The binder covered a surface made mostly of loops, with a few strand residues, on ribosomal RNA small subunit methyltransferase E from Flammeovirgaceae. It was a nanobody (VHH) of 112 residues, and both chains are numbered sequentially, without an antibody numbering scheme.

Target sequence: MNLILFDQEELSENKIPIHDYRSKHIIKVLRAQIGDKVDIGIINKEKGKATIKSIDKEFIHISTSFFKEQIQIHPIAIILGYIRPVNVQRVVKDLATLGVSEIKFVGTEKGEKSYAQSKMYSLENLEKYLIEGAEQAFSSLLTKVSFFKNLEECLKTIDNHSNKVALDNYEATEKLSEGKFPQQKTILAIGSERGWSDMERKLFRTNKFILSSLGNRVLRSETACVSAVSVTLSKMRLI

Starting binder: EVQLVESGGGLVQAGGSLRLSCVASGIDIDRVGMAWYRQPPGNERDWVATILGDGTDYADSVKGRFTVSRDNAKNTLYLQMNSLEPEDTATYYCWDLVNTIWGQGTLVTVSS

This is the structural model for those sequences.
């Protein structure tokens, strides 16, 4: 399955530039010919089919039809301590594929401060992996990304009517798998490699987060992200 | 811009029934999770029910009495409330679980 996402404006004239990476994918990977249909979607809108009408030196010419079929994104927002920039693209793609609605990157007191300054954390550089994650999941709905200097600033942006859980190895009061997750919006906080500080744990408690563990093994942030989201989605009965 | 408009509230006797509606614009409700919350007088908002994908979930206090549903063609969320009790008195809100937008609410008063 190979969903291809576009901005609405990119399809307004029913043609795709021949040198666009999506045109190359259609021709070389999908091996689509005139009359063939390919799966497409408009970012944050409908999915549909594009029928190949003609191919010339400048464009693939298409016709489109869009479905009202339901497209799901999960009501789970991730607060994530900045991780090593070399890993962020993979983590963002994985979280987008899992269908999280938001990733809120936060500076942590114990984390490496220079990570936030990396080009890898610009929205322009992350957008490719958000799109690829959605395409992998056969979804036209993108995970949103935002960036915060610290946890306190991030917590001002959350609402109080959610399941709120922070992963913590030191002061967890329950295992994540033992928590109750009614189908409300869920906010799941995952620290950087060095975890949360005492002040950050206090902020979580003040904001009514439950501190939870993913067992007694130490996990890299990347592994913790996928594992924690999967357990949470299962507890929410979404997978 | 997302807008949610609740309606159908009113005064009802204990044991009675009422059906609330929430009309959405700016989103398709079949693409996001939708929920009902309620705010009793002088209290915080409490979760009531969620519809997400093909599944539903309910707070223990309303399970078996309330039913959440939707009509995707009308982009409308419903809450059927049966066997109403005075403790169900509240302003009821629908809520988009992804975009975190509140409507203005509709008041339900259950008299004893």
């Amino acid at each position: 399955m190979n969903l291809i996402l576009f901005d609405q404006e990119e399809l307004s004239e029913n043609k795709i530039p021949i040198h666009d990476y999506r045109s190359k994918h259609i021709i070389k990977v999908l091996r689509a010919q005139i009359g063939d249909k390919v799966d497409i979607g408009i970012i944050n809108k409908e999915k549909g089919k594009a029928t190949i009408k003609s191919i010339d030196k400048e464009f693939i010419h298409i016709s489109t039809s869009f479905f009202k079929e339901q497209i799901q994104i999960h009501p789970i927002a991730i607060i994530l301590g900045y991780i090593r920039p070399v890993n962020v693209q993979r983590v963002v793609k994985d979280l987008a594929t899992l269908g999280v609605s938001e990733i809120k990157f936060v500076g942590t007191e114990k984390g490496e401060k220079s990570y936030a300054q990396s080009k890898m954390y610009s929205l322009e550089n992350l957008e490719k992996y958000l799109i690829e994650g959605a395409e992998q999941a056969f979804s036209s709905l993108l995970t949103k990304v935002s960036f915060f200097k610290n946890l306190e600033e991030c917590l001002k942006t959350i609402d109080n009517h959610s399941n709120k859980v922070a992963l913590d190895n030191y002061e967890a009061t329950e295992k994540l798998s033992e928590g109750k997750f009614p189908q409300q919006k869920t906010i799941l906080a995952i620290g950087s490699e060095r975890g949360w500080s005492d002040m950050e744990r206090k902020l979580f408690r003040t904001n009514k987060f439950i501190l939870s563990s993913l067992g007694n093994r130490v996990l890299r942030s990347e592994t913790a992200c996928v594992s924690a989201v999967s357990v949470t989605l299962s507890k929410m009965r979404l997978i | 811009e997302v807008q949610l408009v609740e309606s159908g509230g009113g005064l009802v006797q204990a044991g009675g029934s009422l059906r609330l509606s929430c009309v959405a614009s700016g989103i398709d409700i079949d693409r996001v999770g939708m929920a009902w919350y309620r705010q009793p007088p002088g209290n915080e908002r409490d979760w009531v029910a969620t519809i997400l994908g093909d599944g539903t979930d309910y707070a223990d206090s309303v399970k078996g009495r309330f039913t959440v549903s939707r009509d995707n063609a009308k982009n409308t969320l419903y809450l059927q409330m049966n066997s109403l009790e005075p403790e169900d008195t509240a302003t009821y809100y629908c809520w988009d679980l992804v975009n975190t937008i509140w409507g203005q609410g509709t008041l339900v008063t259950v008299s004893s």

At the start, CDR1 lay against target K45, E46 and Q72, while CDR2 reached P75, Q183, R237 and L238. CDR3 extended from target I73 and S101 to K144, D159 and K185, and the binder's framework covered target H161, P182 and Q184.

All structures and binding outcomes here were computed, not measured. Each step was built on and compared with the parent, the best design up to that point.

## Step 1: L52H

Under L52H, the interface was predicted to become weaker. In the parent, this CDR2 leucine packed against target P75 and L238, both nonpolar. A polar imidazole may suit those neighbours less well, but the variant could not be placed with confidence, so its contacts were unknown. The parent was kept.

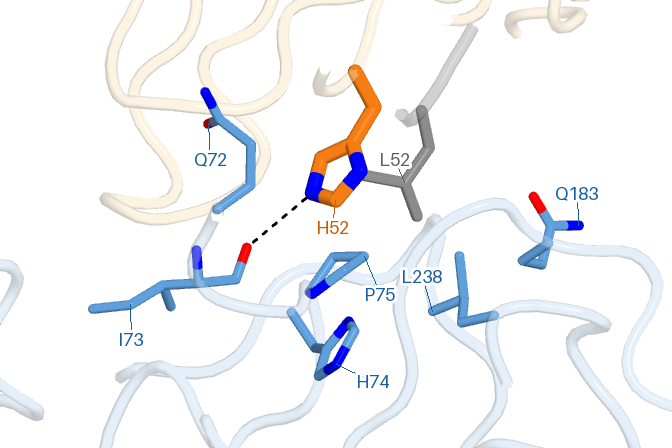
L52H near target P75 and L238, with the old side chain in gray, the new one in orange and target residues in blue. The close-ups each come from a single predicted structure, whose polar contacts are dashed; the text counts only contacts that most of the models share.

## Step 2: D30S and R31M

Introducing D30S and R31M into CDR1 raised the binder's predicted affinity. S30 kept the backbone hydrogen bond that D30 had made to target Q72. R31 had formed a salt bridge with target E46 and a hydrogen bond to the K45 backbone. M31 gave up both, but still lay against those residues and also reached Q70 and L141.

Broader packing by a flexible, nonpolar side chain may have outweighed the lost polar bonds, although the two changes were not separated. Both were carried into the new parent.

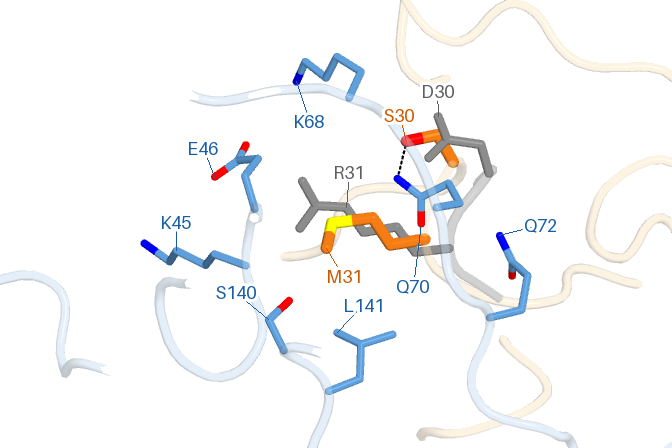
D30S and R31M beside target K45, E46, Q70, Q72 and L141.

## Step 3: L52I and L97Y

The pair L52I and L97Y was predicted to be strongly affinity-reducing. In the parent, the two leucines shared target P75, with L52 also touching Q72 and L238, and L97 of CDR3 touching K185. No reliable pose emerged for the variant. Isoleucine branches closer to the backbone and tyrosine adds a large ring, so either could have spoiled the fit. Neither was kept.

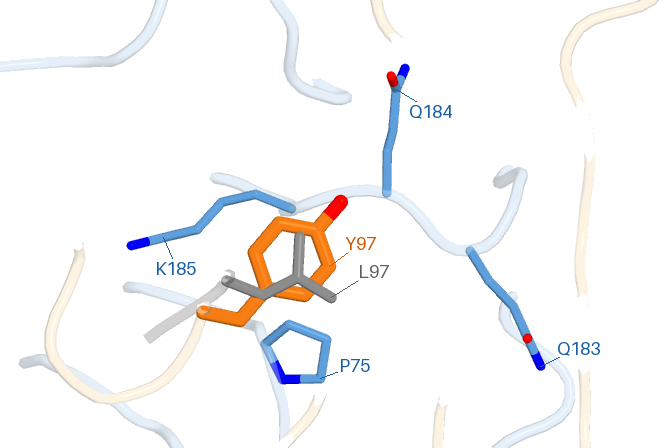
L97Y with target P75, Q183, Q184 and K185.

## Step 4: D57R

Following D57R, predicted affinity fell far below the parent's. D57 in CDR2 had formed a salt bridge with target R237, and it both rested against Q183 and hydrogen-bonded to its backbone. The variant's placement was uncertain, but arginine would put a positive charge opposite R237, plausibly turning attraction into repulsion. D57 stayed.

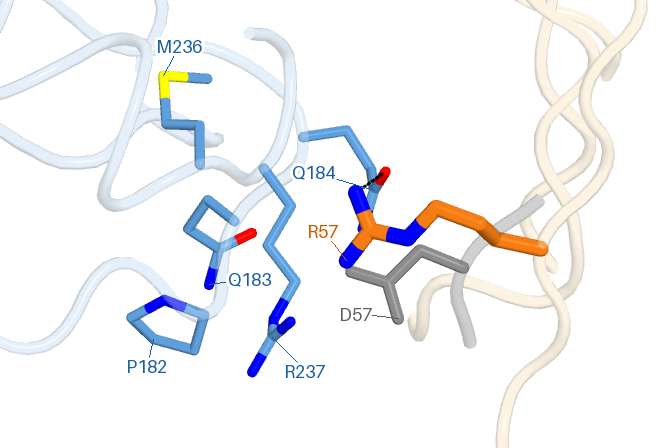
D57R near target Q183 and R237.

## Step 5: L52F

With L52F, the modelled interface became weaker. Phenylalanine retained the leucine's contacts with target Q72, P75 and L238 and added I73 and H74, so lost contacts did not explain the result. Since nonpolar phenylalanine and polar histidine both did worse, this site may prefer leucine's shape to a flat ring. The parent was unchanged.

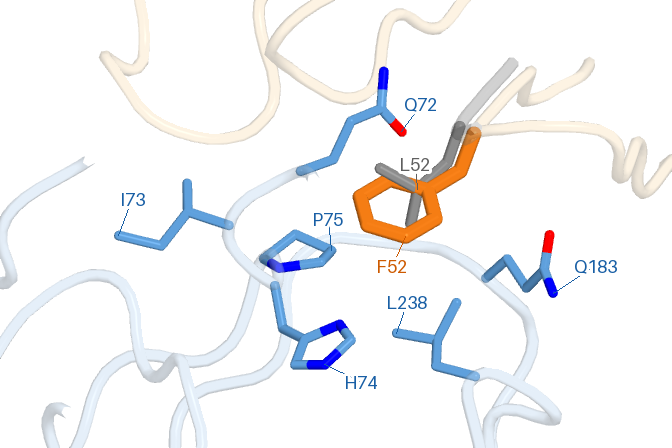
L52F among target Q72, I73, H74, P75 and L238.

## Step 6: W95L

Introducing W95L into CDR3 increased predicted affinity. The tryptophan had lain against target D159 and K185, whereas the leucine made no consistent contact with the target. The gains appeared nearby, where binder L97 now met target Q184 and binder T100 met D159. Removing the bulky indole may have let the rest of the loop settle against the surface. This variant became the parent.

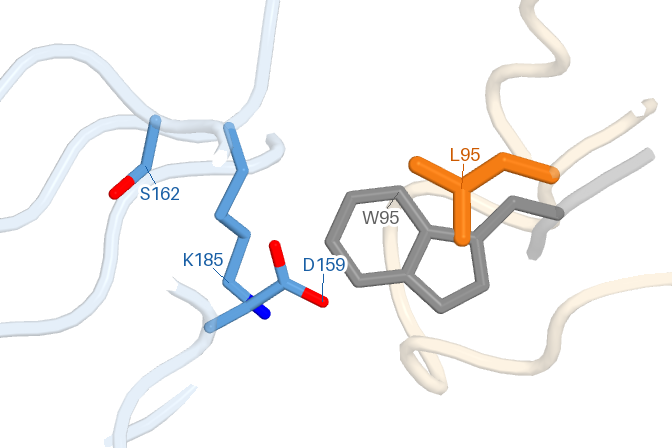
W95L near target D159, S162 and K185.

## Step 7: V98I

V98I was classed as affinity-enhancing in the prediction. In the parent, this CDR3 valine touched only target I73, while isoleucine reached P75 and S101 as well. The extra methylene group probably filled a little more of this largely nonpolar patch while preserving valine's branched shape. I98 was carried forward.

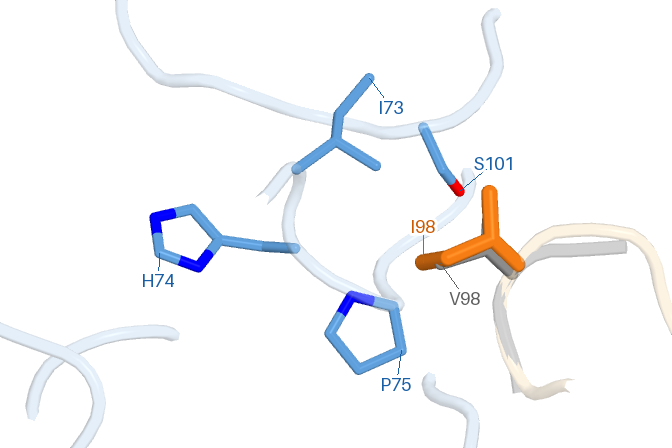
V98I against target I73, H74, P75 and S101.

## Step 8: L95W

Relative to the parent, computed affinity decreased after L95W. The restored tryptophan regained target D159 and K185, which leucine did not steadily reach, but binder L97 lost its contact with Q184. This mirrored step 6 and supported the idea that bulk at position 95 hinders a neighbour's packing. L95 was retained.

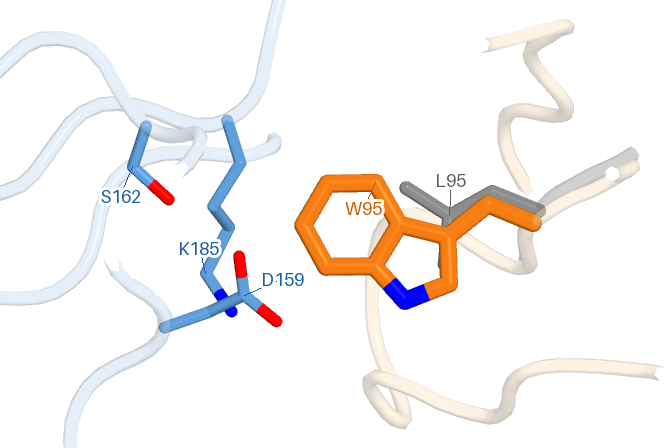
L95W beside target D159, S162 and K185.

## Step 9: G53Y

Under G53Y, the interface was expected to become much weaker. The CDR2 glycine had only grazed target Q72. Tyrosine packed against that residue and made a backbone hydrogen bond with it, but binder L52 lost its own Q72 contact. The ring may have displaced its neighbour, or the loop may need a backbone shape that glycine adopts most easily. The contacts alone did not account for so large a drop, and the change was discarded.

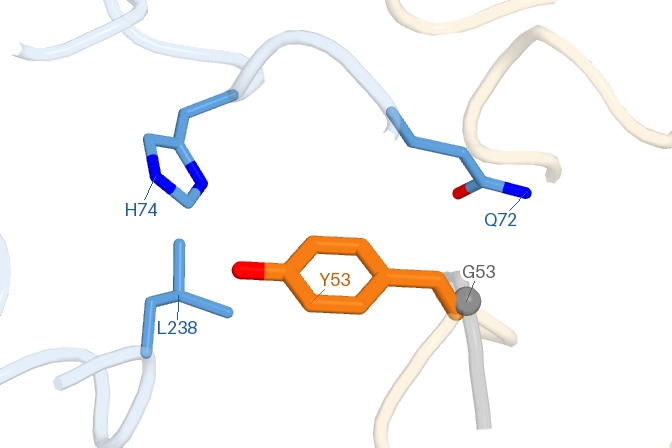
G53Y near target Q72, H74 and L238.

## Step 10: M31G

Introducing M31G lowered the binder's predicted affinity. Methionine had spanned target K45, E46, Q70 and L141, while glycine merely brushed Q72 and L141. Farther away, binder W102 lost a hydrogen bond to target D159. The result suggested that the methionine side chain contributed useful packing, and M31 stayed.

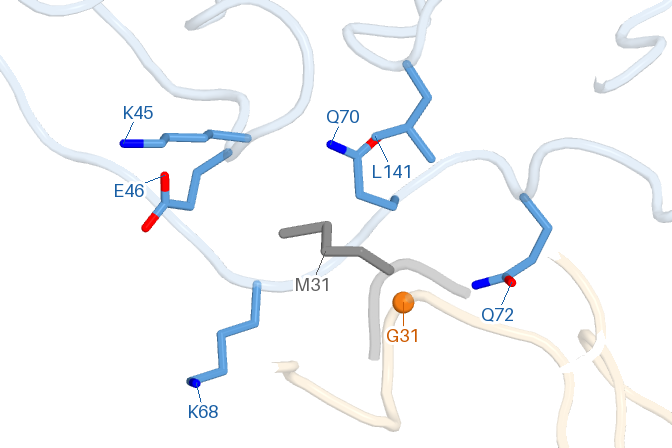
M31G with target K45, E46, Q70, Q72 and L141.

## Step 11: L95W and T100D

Together, L95W and T100D were predicted to be affinity-reducing. W95 again met target D159 and K185, and binder L97 again lost Q184, although it gained a backbone hydrogen bond to K185. T100 in CDR3 had rested on target D159 and hydrogen-bonded to K185. D100 formed a salt bridge with K185, but sat near the like charge of target E102.

L95W had already done worse alone, so the aspartate's own effect was unclear, beyond failing to make up the loss. Both changes were dropped.

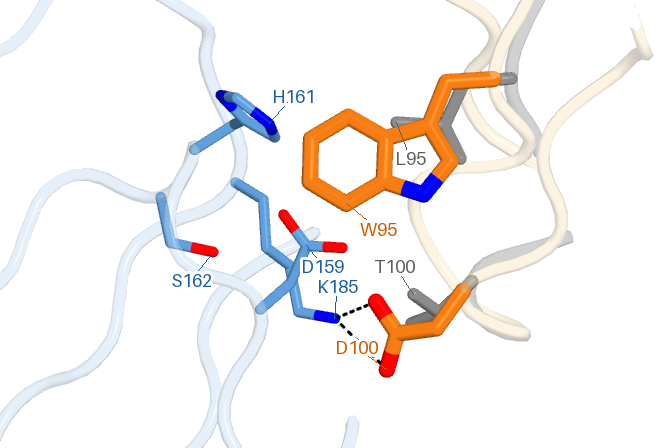
T100D and L95W near target D159, H161, S162 and K185.

## Step 12: G55K and L95W

Following G55K and L95W, predicted affinity decreased sharply from the parent's. G55 in CDR2 had no lasting target contact, while K55 hydrogen-bonded to the backbone of target R237. W95 returned to D159 and K185, and the binder lost the contacts of L97 with Q184 and T100 with D159.

The drop exceeded that for L95W alone, suggesting an added cost from G55K. Possible causes were a positive charge near R237 or the loss of a flexible glycine. The parent stood.

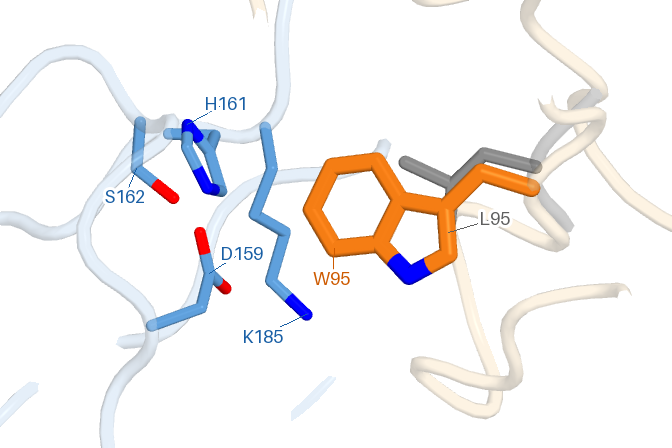
L95W with target D159, H161, S162 and K185.

## Step 13: L97R

With L97R, the computed interface became far weaker. L97 had nestled against target P75, Q184 and K185, and the arginine variant could not be positioned reliably. A long, positively charged side chain would plausibly be a poor match between a proline ring and a lysine. L97 was kept.

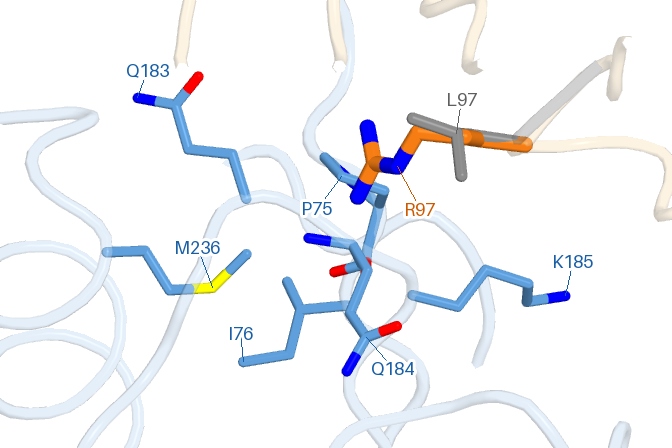
L97R laid onto the parent's pose, near target P75, Q184 and K185.

## Step 14: T56P and T100D

Introducing T56P and T100D reduced predicted affinity. Position 56 in CDR2 only skimmed target Q183 as either threonine or proline, but binder L52 exchanged its Q72 contact for one with Q183. D100 replaced the threonine's hydrogen bond to target K185 with a salt bridge, and binder L97 gained a backbone hydrogen bond to that lysine.

However, D100 lay close to two acidic target residues, E102 and D159. Repulsion there or a proline-induced shift in CDR2 could have caused the loss, and this step could not distinguish them. Neither change was kept.

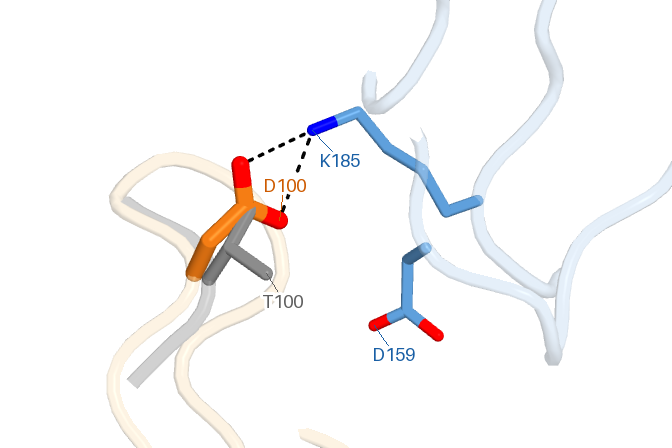
T100D near target D159 and K185.

## The resulting design

The best design came from step 7 and carried D30S, R31M, W95L and V98I. It was predicted to bind far better than the starting nanobody, with a confidently modelled interface.

Final binder: EVQLVESGGGLVQAGGSLRLSCVASGIDISMVGMAWYRQPPGNERDWVATILGDGTDYADSVKGRFTVSRDNAKNTLYLQMNSLEPEDTATYYCLDLINTIWGQGTLVTVSS

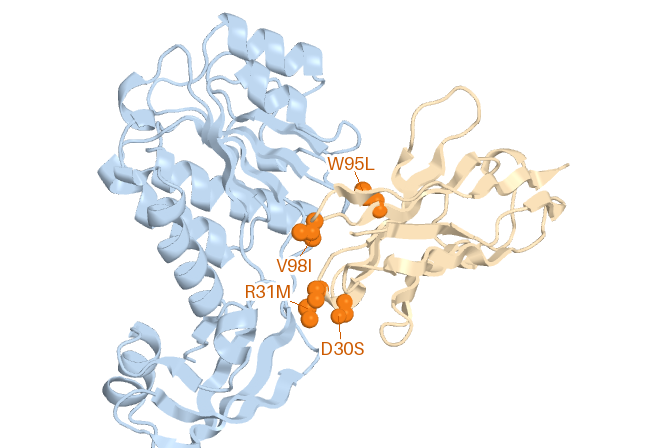
The whole final complex, with the target in pale blue, the binder in pale orange and side chains that differ from the start as orange spheres.

## What the predictions favored

The predictions favored aliphatic side chains around target P75, with leucine at binder positions 52 and 97 and isoleucine at 98. They also favored methionine at 31, lying across target K45, E46, Q70 and L141, in combination with serine at 30. At 95, leucine was preferred to tryptophan, apparently because it left room for neighbouring residues to pack.

On the polar side, the preferred design kept an acidic D57 facing target R237 and a neutral T100 between target D159 and K185. Binder Y37, R45, W47 and W102 covered the target's H161 and P182 to Q184 region, while T50 bonded to target Q183 and N99 to K144. These six positions were never varied.

The predictions argued against rings at binder 52, tyrosine at 53, tryptophan at 95, glycine at 31 and arginine at 57 or 97. Lysine at 55, proline at 56 and aspartate at 100 appeared only in losing combinations, so the evidence against them was less direct. Extra contacts at a changed residue were not enough on their own, and several such gains came with a neighbour losing its hold on the target.